Changing a minibinder against a bacterial Wzt C-terminal domain-containing protein

The surface this binder covers is formed mainly by the exposed edges of two beta strands and the hydrophobic side chains between them. It belongs to a bacterial Wzt C-terminal domain-containing protein, possibly just one domain of it, and the binder is a 91-residue minibinder. Every structure and effect described here comes from computational prediction, and none is measured.

Target sequence: MNIQVAVLCDAATDDNGKLNLLGAFDTIFAPQLPAVHPQCAVALRVTFMSGDEGDRKLKLNFVNADGKSIMPPIEIPVAVTFPDDAHFVTRNFIVNIQGLKFPEAGLYSVDVRLDDKSQAAIPLWIKNLPPRAVA

Starting binder: GKKKNLHLRIKLEDLIINIIVSEVDIDKPKEFMFEVEDKNGKEYELYLYIFGNKLIIKKAYDIEKDKEVDEKELKKIKKEFEKQLEHFNKQ

Modelled complex:
């Protein structure tokens, strides 16, 4: 199993198995905290090899620096089957998130696990903007 | 069976989560899990059964007790969360 893509972005689409990504990022500048981010997406593209066949579970957990979830953890079932004599199979997973609240500035992470094994950690830095420079 | 992109939407107050999974066999049942919090602050693991165009809350676990809820409590959970969940399949 190999993760080809693991990103936070402004938007993602699946076009007949092709993953489109718009605006991948790792930092949000928030003038006030708590901040509500109106729209983002977690996009994953995962390649499975012959040894990966079977029923798998993909878990996503968006956490703060203390490991506490800022949105509900999600467990997605993944059935890995190989049609004919395919050498590998590739799957896209897109999680669009609207209205995500960030209570404080700091480091966050989207933790990605397959069958309880860590596969990726997508970092996000929420920075508080300085106060305005003008009266 | 047929393979399509699975779409699952969950709405929790002002938070909307829309999950898209590519090339899912829609003729096979699927089980998702979400951790949710009810209006009283109690936390559950909800196990969602998706088959064809149907979405059902199959069972739930009380996270604090690490125990499956009984049938009466499950009916209350269904009443609270069933309309917040939406499923459909797209090509």
């Amino acid at each position: 199993m190999n993760i080809q893509v693991a990103v936070l972005c402004d938007a993602a689409t699946d076009d007949n198995g092709k993953l489109n990504l718009l605006g991948a990022f790792d930092t949000i500048f928030a003038p006030q905290l708590p901040a509500v981010h109106p729209q983002c997406a977690v996009a994953l593209r995962v390649t499975f090899m012959s040894g990966d066949e079977g029923d798998r579970k993909l878990k996503l957990n968006f956490v703060n620096a203390d490991g506490k979830s800022i949105m509900p953890p999600i467990e997605i079932p993944v059935a890995v089957t190989f049609p004919d004599d395919a050498h590998f199979v590739t799957r896209n997973f897109i999680v669009n998130i609207q209205g995500l609240k960030f209570p404080e500035a700091g480091l966050y992470s989207v933790d990605v696990r397959l069958d309880d094994k860590s596969q990726a950690a997508i970092p996000l830095w929420i920075k508080n903007l300085p106060p305005r420079a003008v009266a | 069976g047929k393979k399509k992109n699975l779409h699952l939407r969950i709405k929790l107050e002002d938070l909307i989560i829309n999950i898209i999974v590519s090339e899912v066999d829609i003729d096979k049942p699927k089980e998702f899990m979400f951790e949710v919090e009810d209006k009283n602050g109690k936390e559950y693991e909800l196990y969602l059964y998706i088959f064809g165009n149907k979405l059902i809350i199959k069972k739930a676990y009380d996270i604090e007790k690490d125990k499956e809820v009984d049938e009466k409590e499950l009916k209350k959970i269904k009443k609270e969360f069933e309309k917040q969940l939406e499923h459909f399949n797209k090509q």

In the starting model, the binder's second strand runs along target residues 91 to 98, with I16, N18, I20 and S22 pairing backbone to backbone with target Q98, N96, I94 and N92. In its third strand, M33 and E35 pair with target E75 and P73. Binder L12, L15, I17, I19, V21, F32 and F34 cover a nonpolar patch made of target M71, P72, I74, I76, P77, F93, V95 and L100. Off to one side, binder N5 hydrogen bonds to target D14.

All changes are in the binder. Each variant is compared with the parent, meaning the best design up to that point.

1. S22Y is predicted to bind far more weakly. In the parent, S22 sits at the end of the second strand's pairing, where it hydrogen bonds through its backbone to target R91 and N92 and also nestles against N92. With tyrosine, the binder has no reliable placement on the target, so there are no new contacts to inspect. A reasonable inference is that a broad, rigid ring does not fit where the two backbones come this close.

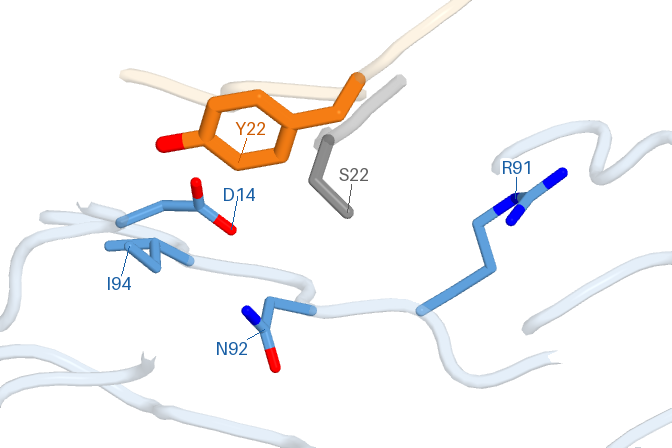
S22Y beside target D14, R91, N92 and I94, with the old side chain in gray, the new one in orange and target residues in blue. In every panel, a dashed line is a polar contact in that particular model; the discussion ignores those that don't recur across predictions.

2. N5Y/I16F/E31F underperforms badly in silico. Binder N5 supplies the hydrogen bond to target D14, I16 pairs with and leans on target Q98, and E31 only grazes target P77. The variant cannot be docked with any confidence. Three aromatic rings arrive together, and any of them might crowd the interface or disturb the binder's own strands, so the blame cannot be assigned.

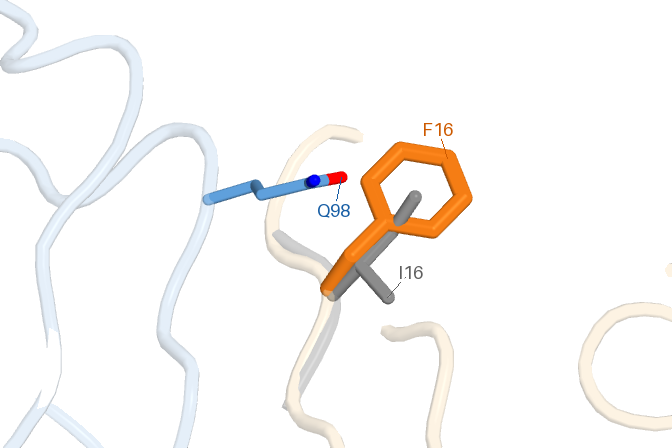
The I16F change, shown with target Q98.

3. N18M/F32L/M33L is predicted to be strongly deleterious. In the parent, N18 and M33 pair with target N96 and E75, while F32 lies over target I76 and P77. No dependable complex emerges for the variant. Leucine offers less flat surface than phenylalanine, so poorer coverage of I76 and P77 is one possibility, but the other two changes could matter as much.

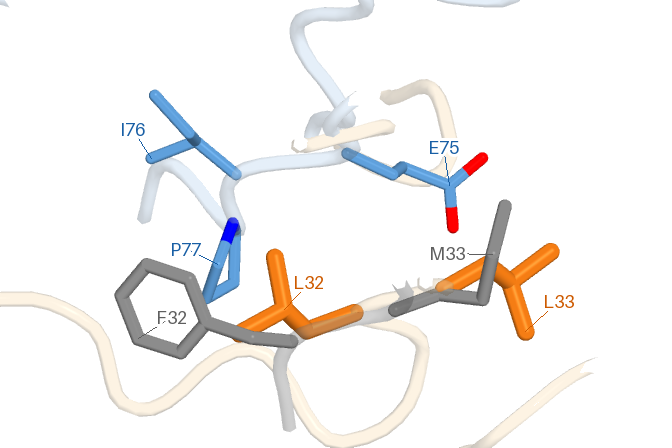
F32L and M33L near target E75, I76 and P77, with the variant laid onto the parent's pose.

4. With I16L/N18Q/M33Y, predicted binding is reduced. L16 keeps the contacts with target Q98, and Q18 even adds a hydrogen bond to target N96. Y33 still rests on target E75 but no longer pairs with its backbone. Binder E35 also loses its pairing with target P73, and I17 comes away from target I74. This suggests that the third strand has loosened and that an added hydrogen bond elsewhere does not make up for it, although no single change is isolated.

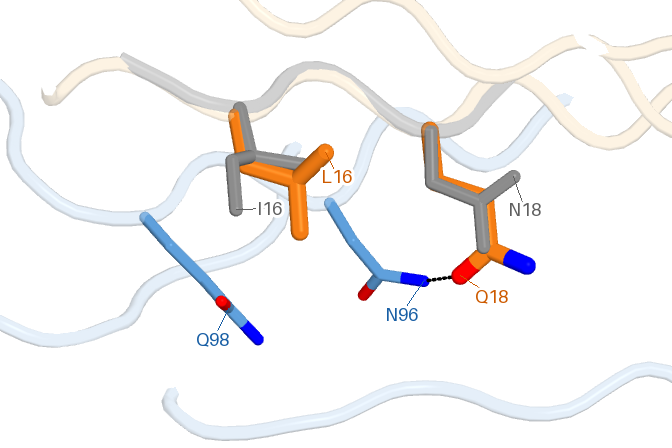
I16L and N18Q, shown with target N96 and Q98.

5. K30S is predicted to be helpful. Position 30 lies in the third strand at the rim of the interface, and lysine and serine alike only brush target P77. Its contacts therefore do not explain the gain. Removing a long, positively charged side chain may help the strand settle, but that is a guess. K30S is carried forward as the new parent.

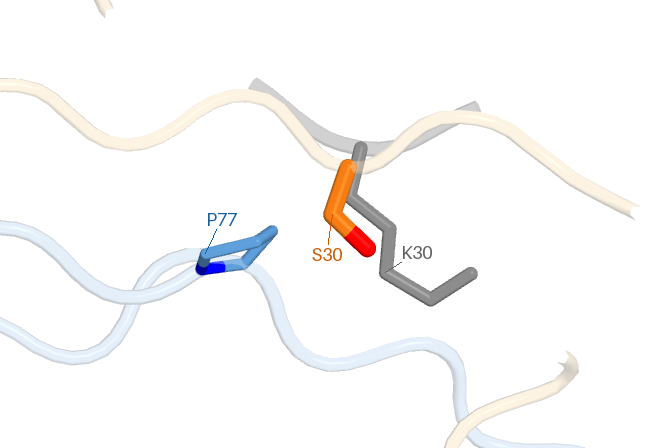
K30S next to target P77.

6. Predicted binding is sharply reduced by N18K. The backbone pairing with target N96 survives. What disappears is a salt bridge some way off, which binder E35 makes with target K59 in the current parent. The local contacts say little about so large a drop. Since this is a single change, lysine is responsible, and its positive charge or its length may suit this spot in the second strand poorly.

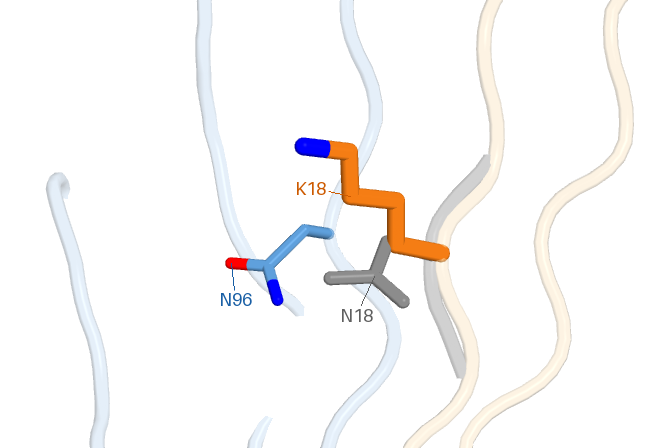
N18K opposite target N96.

7. L15E/E31D/F34P is predicted to be very harmful. Binder L15 normally sits against target L100 and F34 against target I74, while E31 is marginal at target P77. The variant has no trustworthy bound arrangement. There are two chemical suspects: glutamate puts a charge on a hydrophobic contact, and proline both removes an aromatic ring and lacks the backbone NH that a regular strand uses. Their effects cannot be separated here.

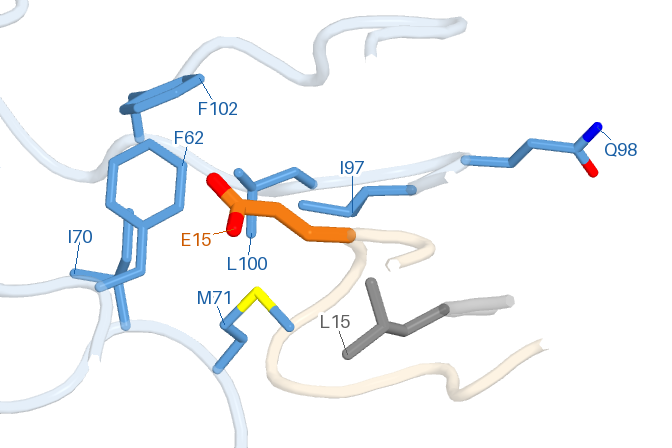
L15E among target F62, I70, M71, I97, Q98, L100 and F102, with the variant laid onto the parent's pose.

8. V21D/E23K/F32Q is predicted to bind much more weakly. In the parent, V21 touches target I76 and F93, F32 covers target I76 and P77, and E23 forms a salt bridge with target R91. The prediction again fails to settle on a complex. Two nonpolar contacts become charged or polar, which would be costly to bury, and lysine puts a like charge near R91. Any or all of these may contribute.

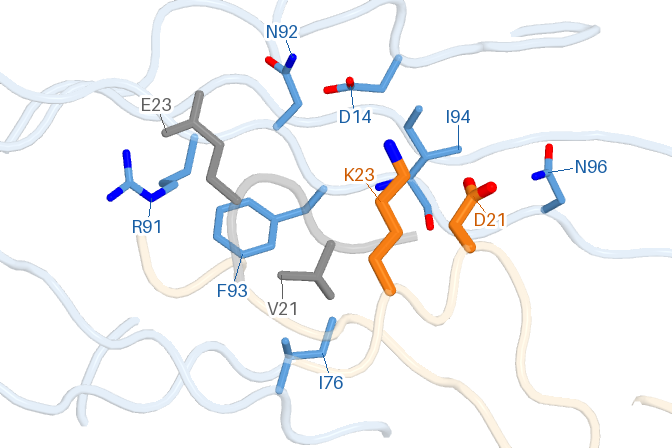
V21D and E23K with target D14, I76, R91, N92, F93, I94 and N96, the variant being laid onto the parent's pose.

9. E23G is predicted to be neutral. Glycine gives up the packing and salt bridge with target R91, and makes a backbone hydrogen bond to that residue instead. Either the new bond compensates or the salt bridge is worth little, as often happens where water competes for both charges. The parent keeps E23.

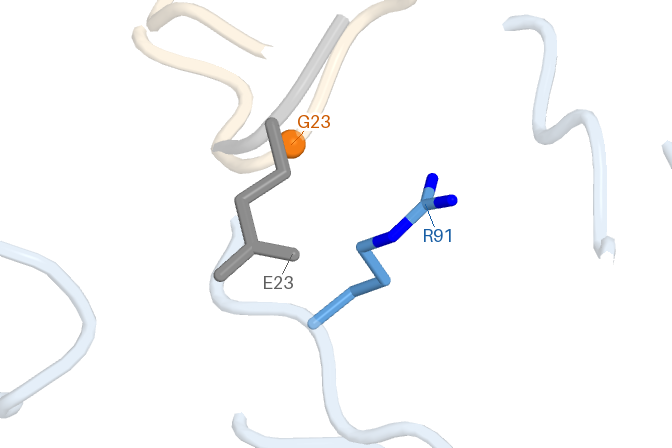
E23G beside target R91.

10. Predicted binding is essentially unchanged with E23G/E31D/E35Q. Here G23 hardly reaches target R91, and D31 skims target P77 just as glutamate does. Q35 loses the salt bridge to target K59 but still pairs with and rests on target P73. The salt bridges to R91 and K59 thus look dispensable while the strand pairing holds. That also makes the lost K59 bridge an unlikely full explanation for N18K. The parent stays the same.

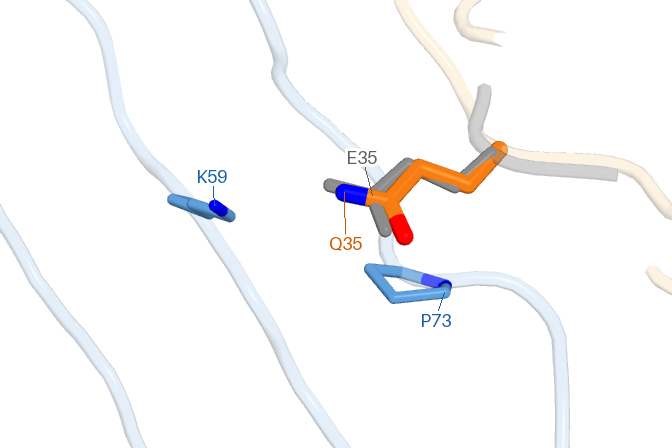
E35Q, shown with target K59 and P73.

11. H7K/N18D/V36I outperforms the parent in silico. D18 keeps the same backbone pairing with target N96. Position 7 in the first strand and position 36 in the third have no consistent target contact before or after, so the contacts leave the gain unexplained. Set beside N18K, the result is compatible with position 18 preferring a short or acidic side chain, but the other two changes could equally be responsible. All three are carried forward.

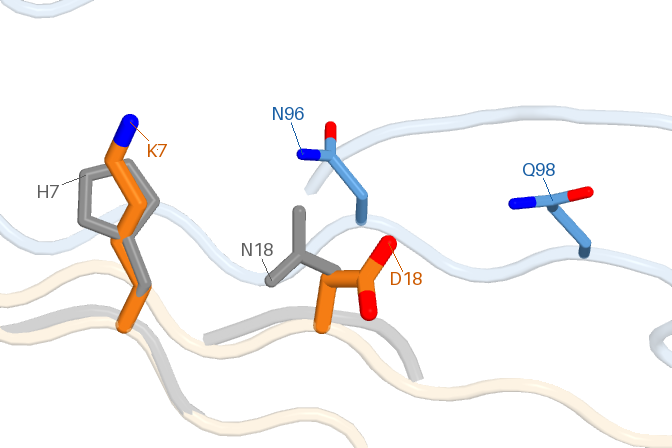
N18D and H7K, shown with target N96 and Q98.

12. N89F is predicted to bind more tightly. This position is near the binder's C-terminus, and neither asparagine nor phenylalanine stays in contact with the target. The effect is presumably indirect, perhaps through better packing within the binder, though the interface offers no evidence for that. N89F joins the parent.

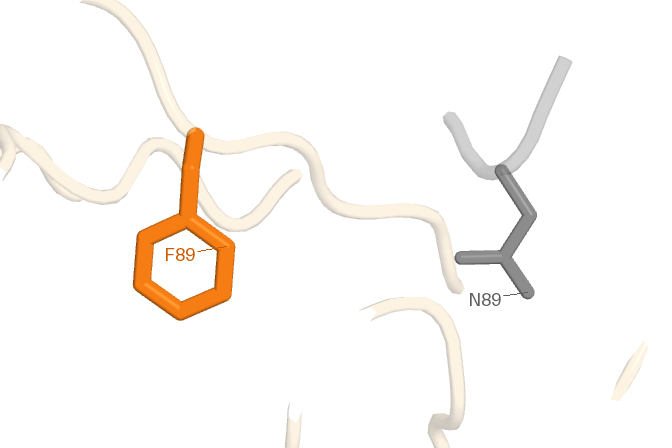
N89F with the old binder laid onto the new pose, and no target residue close enough to be drawn.

13. S22E is predicted to be harmless, with no clear gain. Glutamate packs against target D14 and N92 and keeps a hydrogen bond to the N92 backbone. However, it loses serine's backbone bond to target R91 and the backbone pairing with N92, and it brings a negative charge close to D14. These gains and losses may roughly cancel. The position evidently accepts a longer flexible side chain more readily than a tyrosine ring. The parent retains S22.

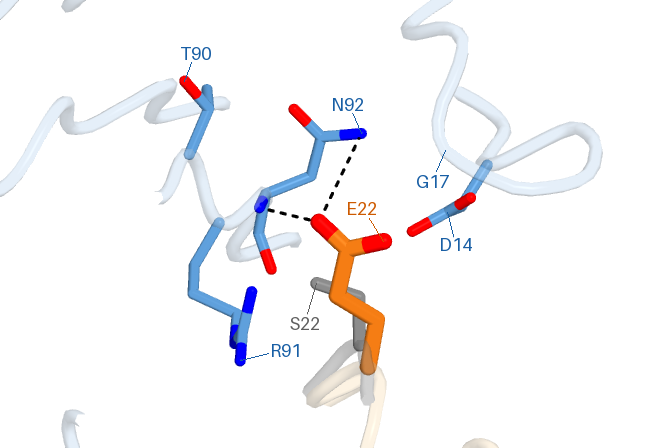
S22E among target D14, G17, T90, R91 and N92.

14. S30Y/E31L/F34M underperforms in silico. Y30 gains packing on target P77 and a hydrogen bond to its backbone, while L31 remains peripheral. M34 lies on target P72 instead of I74, and binder F32 picks up contact with I74. Over in the second strand, S22 loses its pairing with target N92. The interface seems to rearrange at a net cost despite the new rim contacts. Losing the F34 ring is a plausible cause, but it is not tested alone.

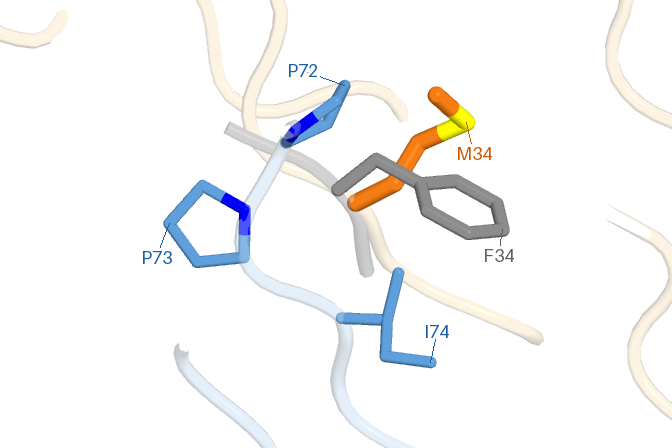
F34M near target P72, P73 and I74.

15. S22E/E23G/L48V is predicted to be beneficial. This time E22 keeps serine's backbone bonds to target R91 and N92, packs on target D14 and N92, and forms a salt bridge with R91, although it remains near the like charge of D14. E23 rests on R91 in the parent, whereas G23 scarcely meets it. Position 48, in the fourth strand, has no lasting target contact with either side chain. Glycine may give E22 room to reach R91, but L48V could also be acting through the binder's fold. All three changes enter the parent.

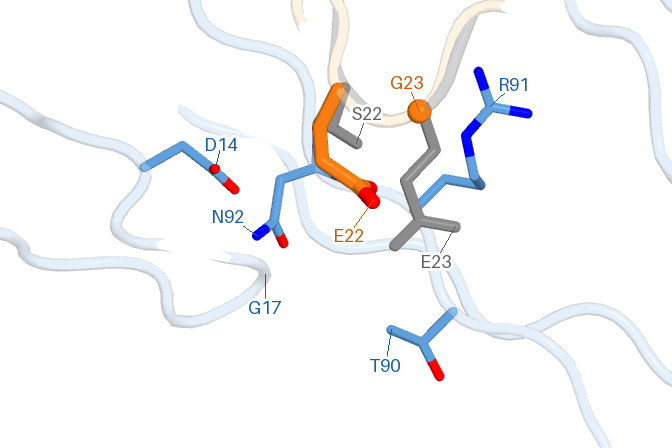
S22E and E23G among target D14, G17, T90, R91 and N92.

16. D14H/G23L/M33N is predicted to be highly deleterious. The binder's own D14 is a loop residue at the fringe of target Q98 and G99, and G23 is at the fringe of target R91. M33 is more involved, pairing with and lying against target E75. No credible docking is found for the variant. Asparagine favors strands less than methionine does and might weaken that pairing, but the other changes remain suspects.

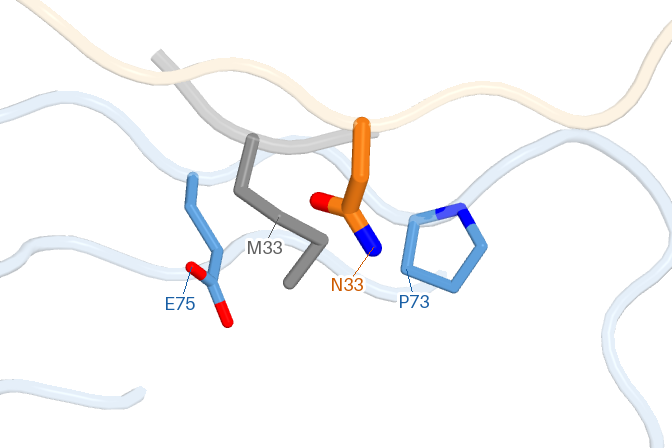
M33N beside target P73 and E75.

17. The reversion E22S leaves predicted binding about the same. Serine keeps the backbone bonds to target R91 and N92 while giving up the salt bridge, the packing and the close approach to target D14. Binder I17 also slips off target I74. So glutamate's extra contacts are not needed to keep the gain of variant 15. Since E23G is neutral on an earlier parent, L48V becomes a candidate for that gain, alone or with G23, though it is never isolated. The parent keeps E22.

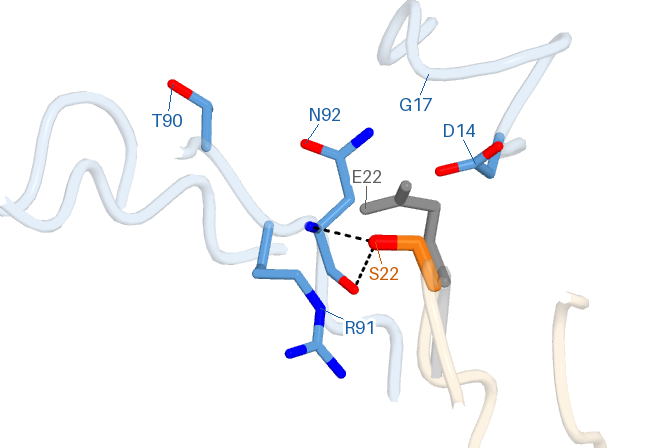
E22S among target D14, G17, T90, R91 and N92.

The best design overall is variant 15, which carries H7K/N18D/S22E/E23G/K30S/V36I/L48V/N89F relative to the start. It is predicted to bind far more tightly than the starting binder, and its interface is modelled with confidence. The original strand pairings are all present, and in this model binder I36 also rests on target P72.

Final binder: GKKKNLKLRIKLEDLIIDIIVEGVDIDKPSEFMFEIEDKNGKEYELYVYIFGNKLIIKKAYDIEKDKEVDEKELKKIKKEFEKQLEHFFKQ

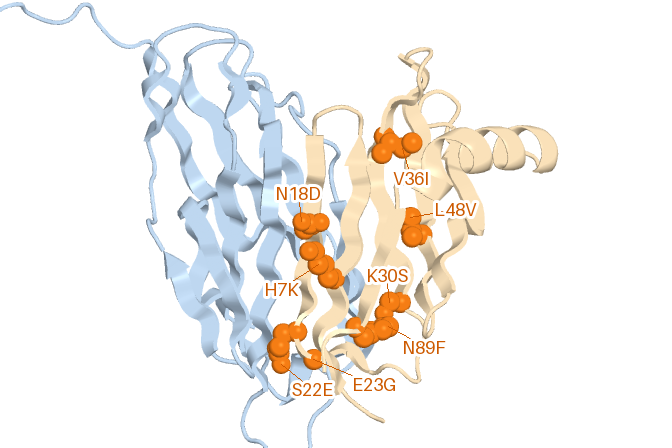
The whole final complex, with the target in pale blue, the binder in pale orange and side chains that differ from the start as orange spheres.

For this target, the predictions favor a binder that pairs with both exposed strand edges: positions 16, 18, 20 and 22 against target Q98, N96, I94 and N92, and positions 33 and 35 against target E75 and P73. Between those edges they favor nonpolar side chains, with aliphatic L15, I17, I19 and V21 and aromatic F32 and F34. Every variant that replaces L15, V21, F32, M33 or F34 fares worse, though always in company with other changes, so keeping them is prudent and their individual worth is uncertain.

At the paired positions, the predictions accept asparagine or aspartate at 18, serine or glutamate at 22, and glutamate or glutamine at 35. At the rim, serine is preferred to lysine at 30, and glycine is tolerated at 23. Phenylalanine at 89 helps without touching the target, so positions outside the interface deserve attention too.

The clearest things to avoid are tyrosine at 22 and lysine at 18, followed on less direct evidence by charges on the hydrophobic patch and proline in a pairing strand. Salt bridges to target R91 and K59 appear optional, and the predictions favor intact backbone pairing over extra side-chain contacts.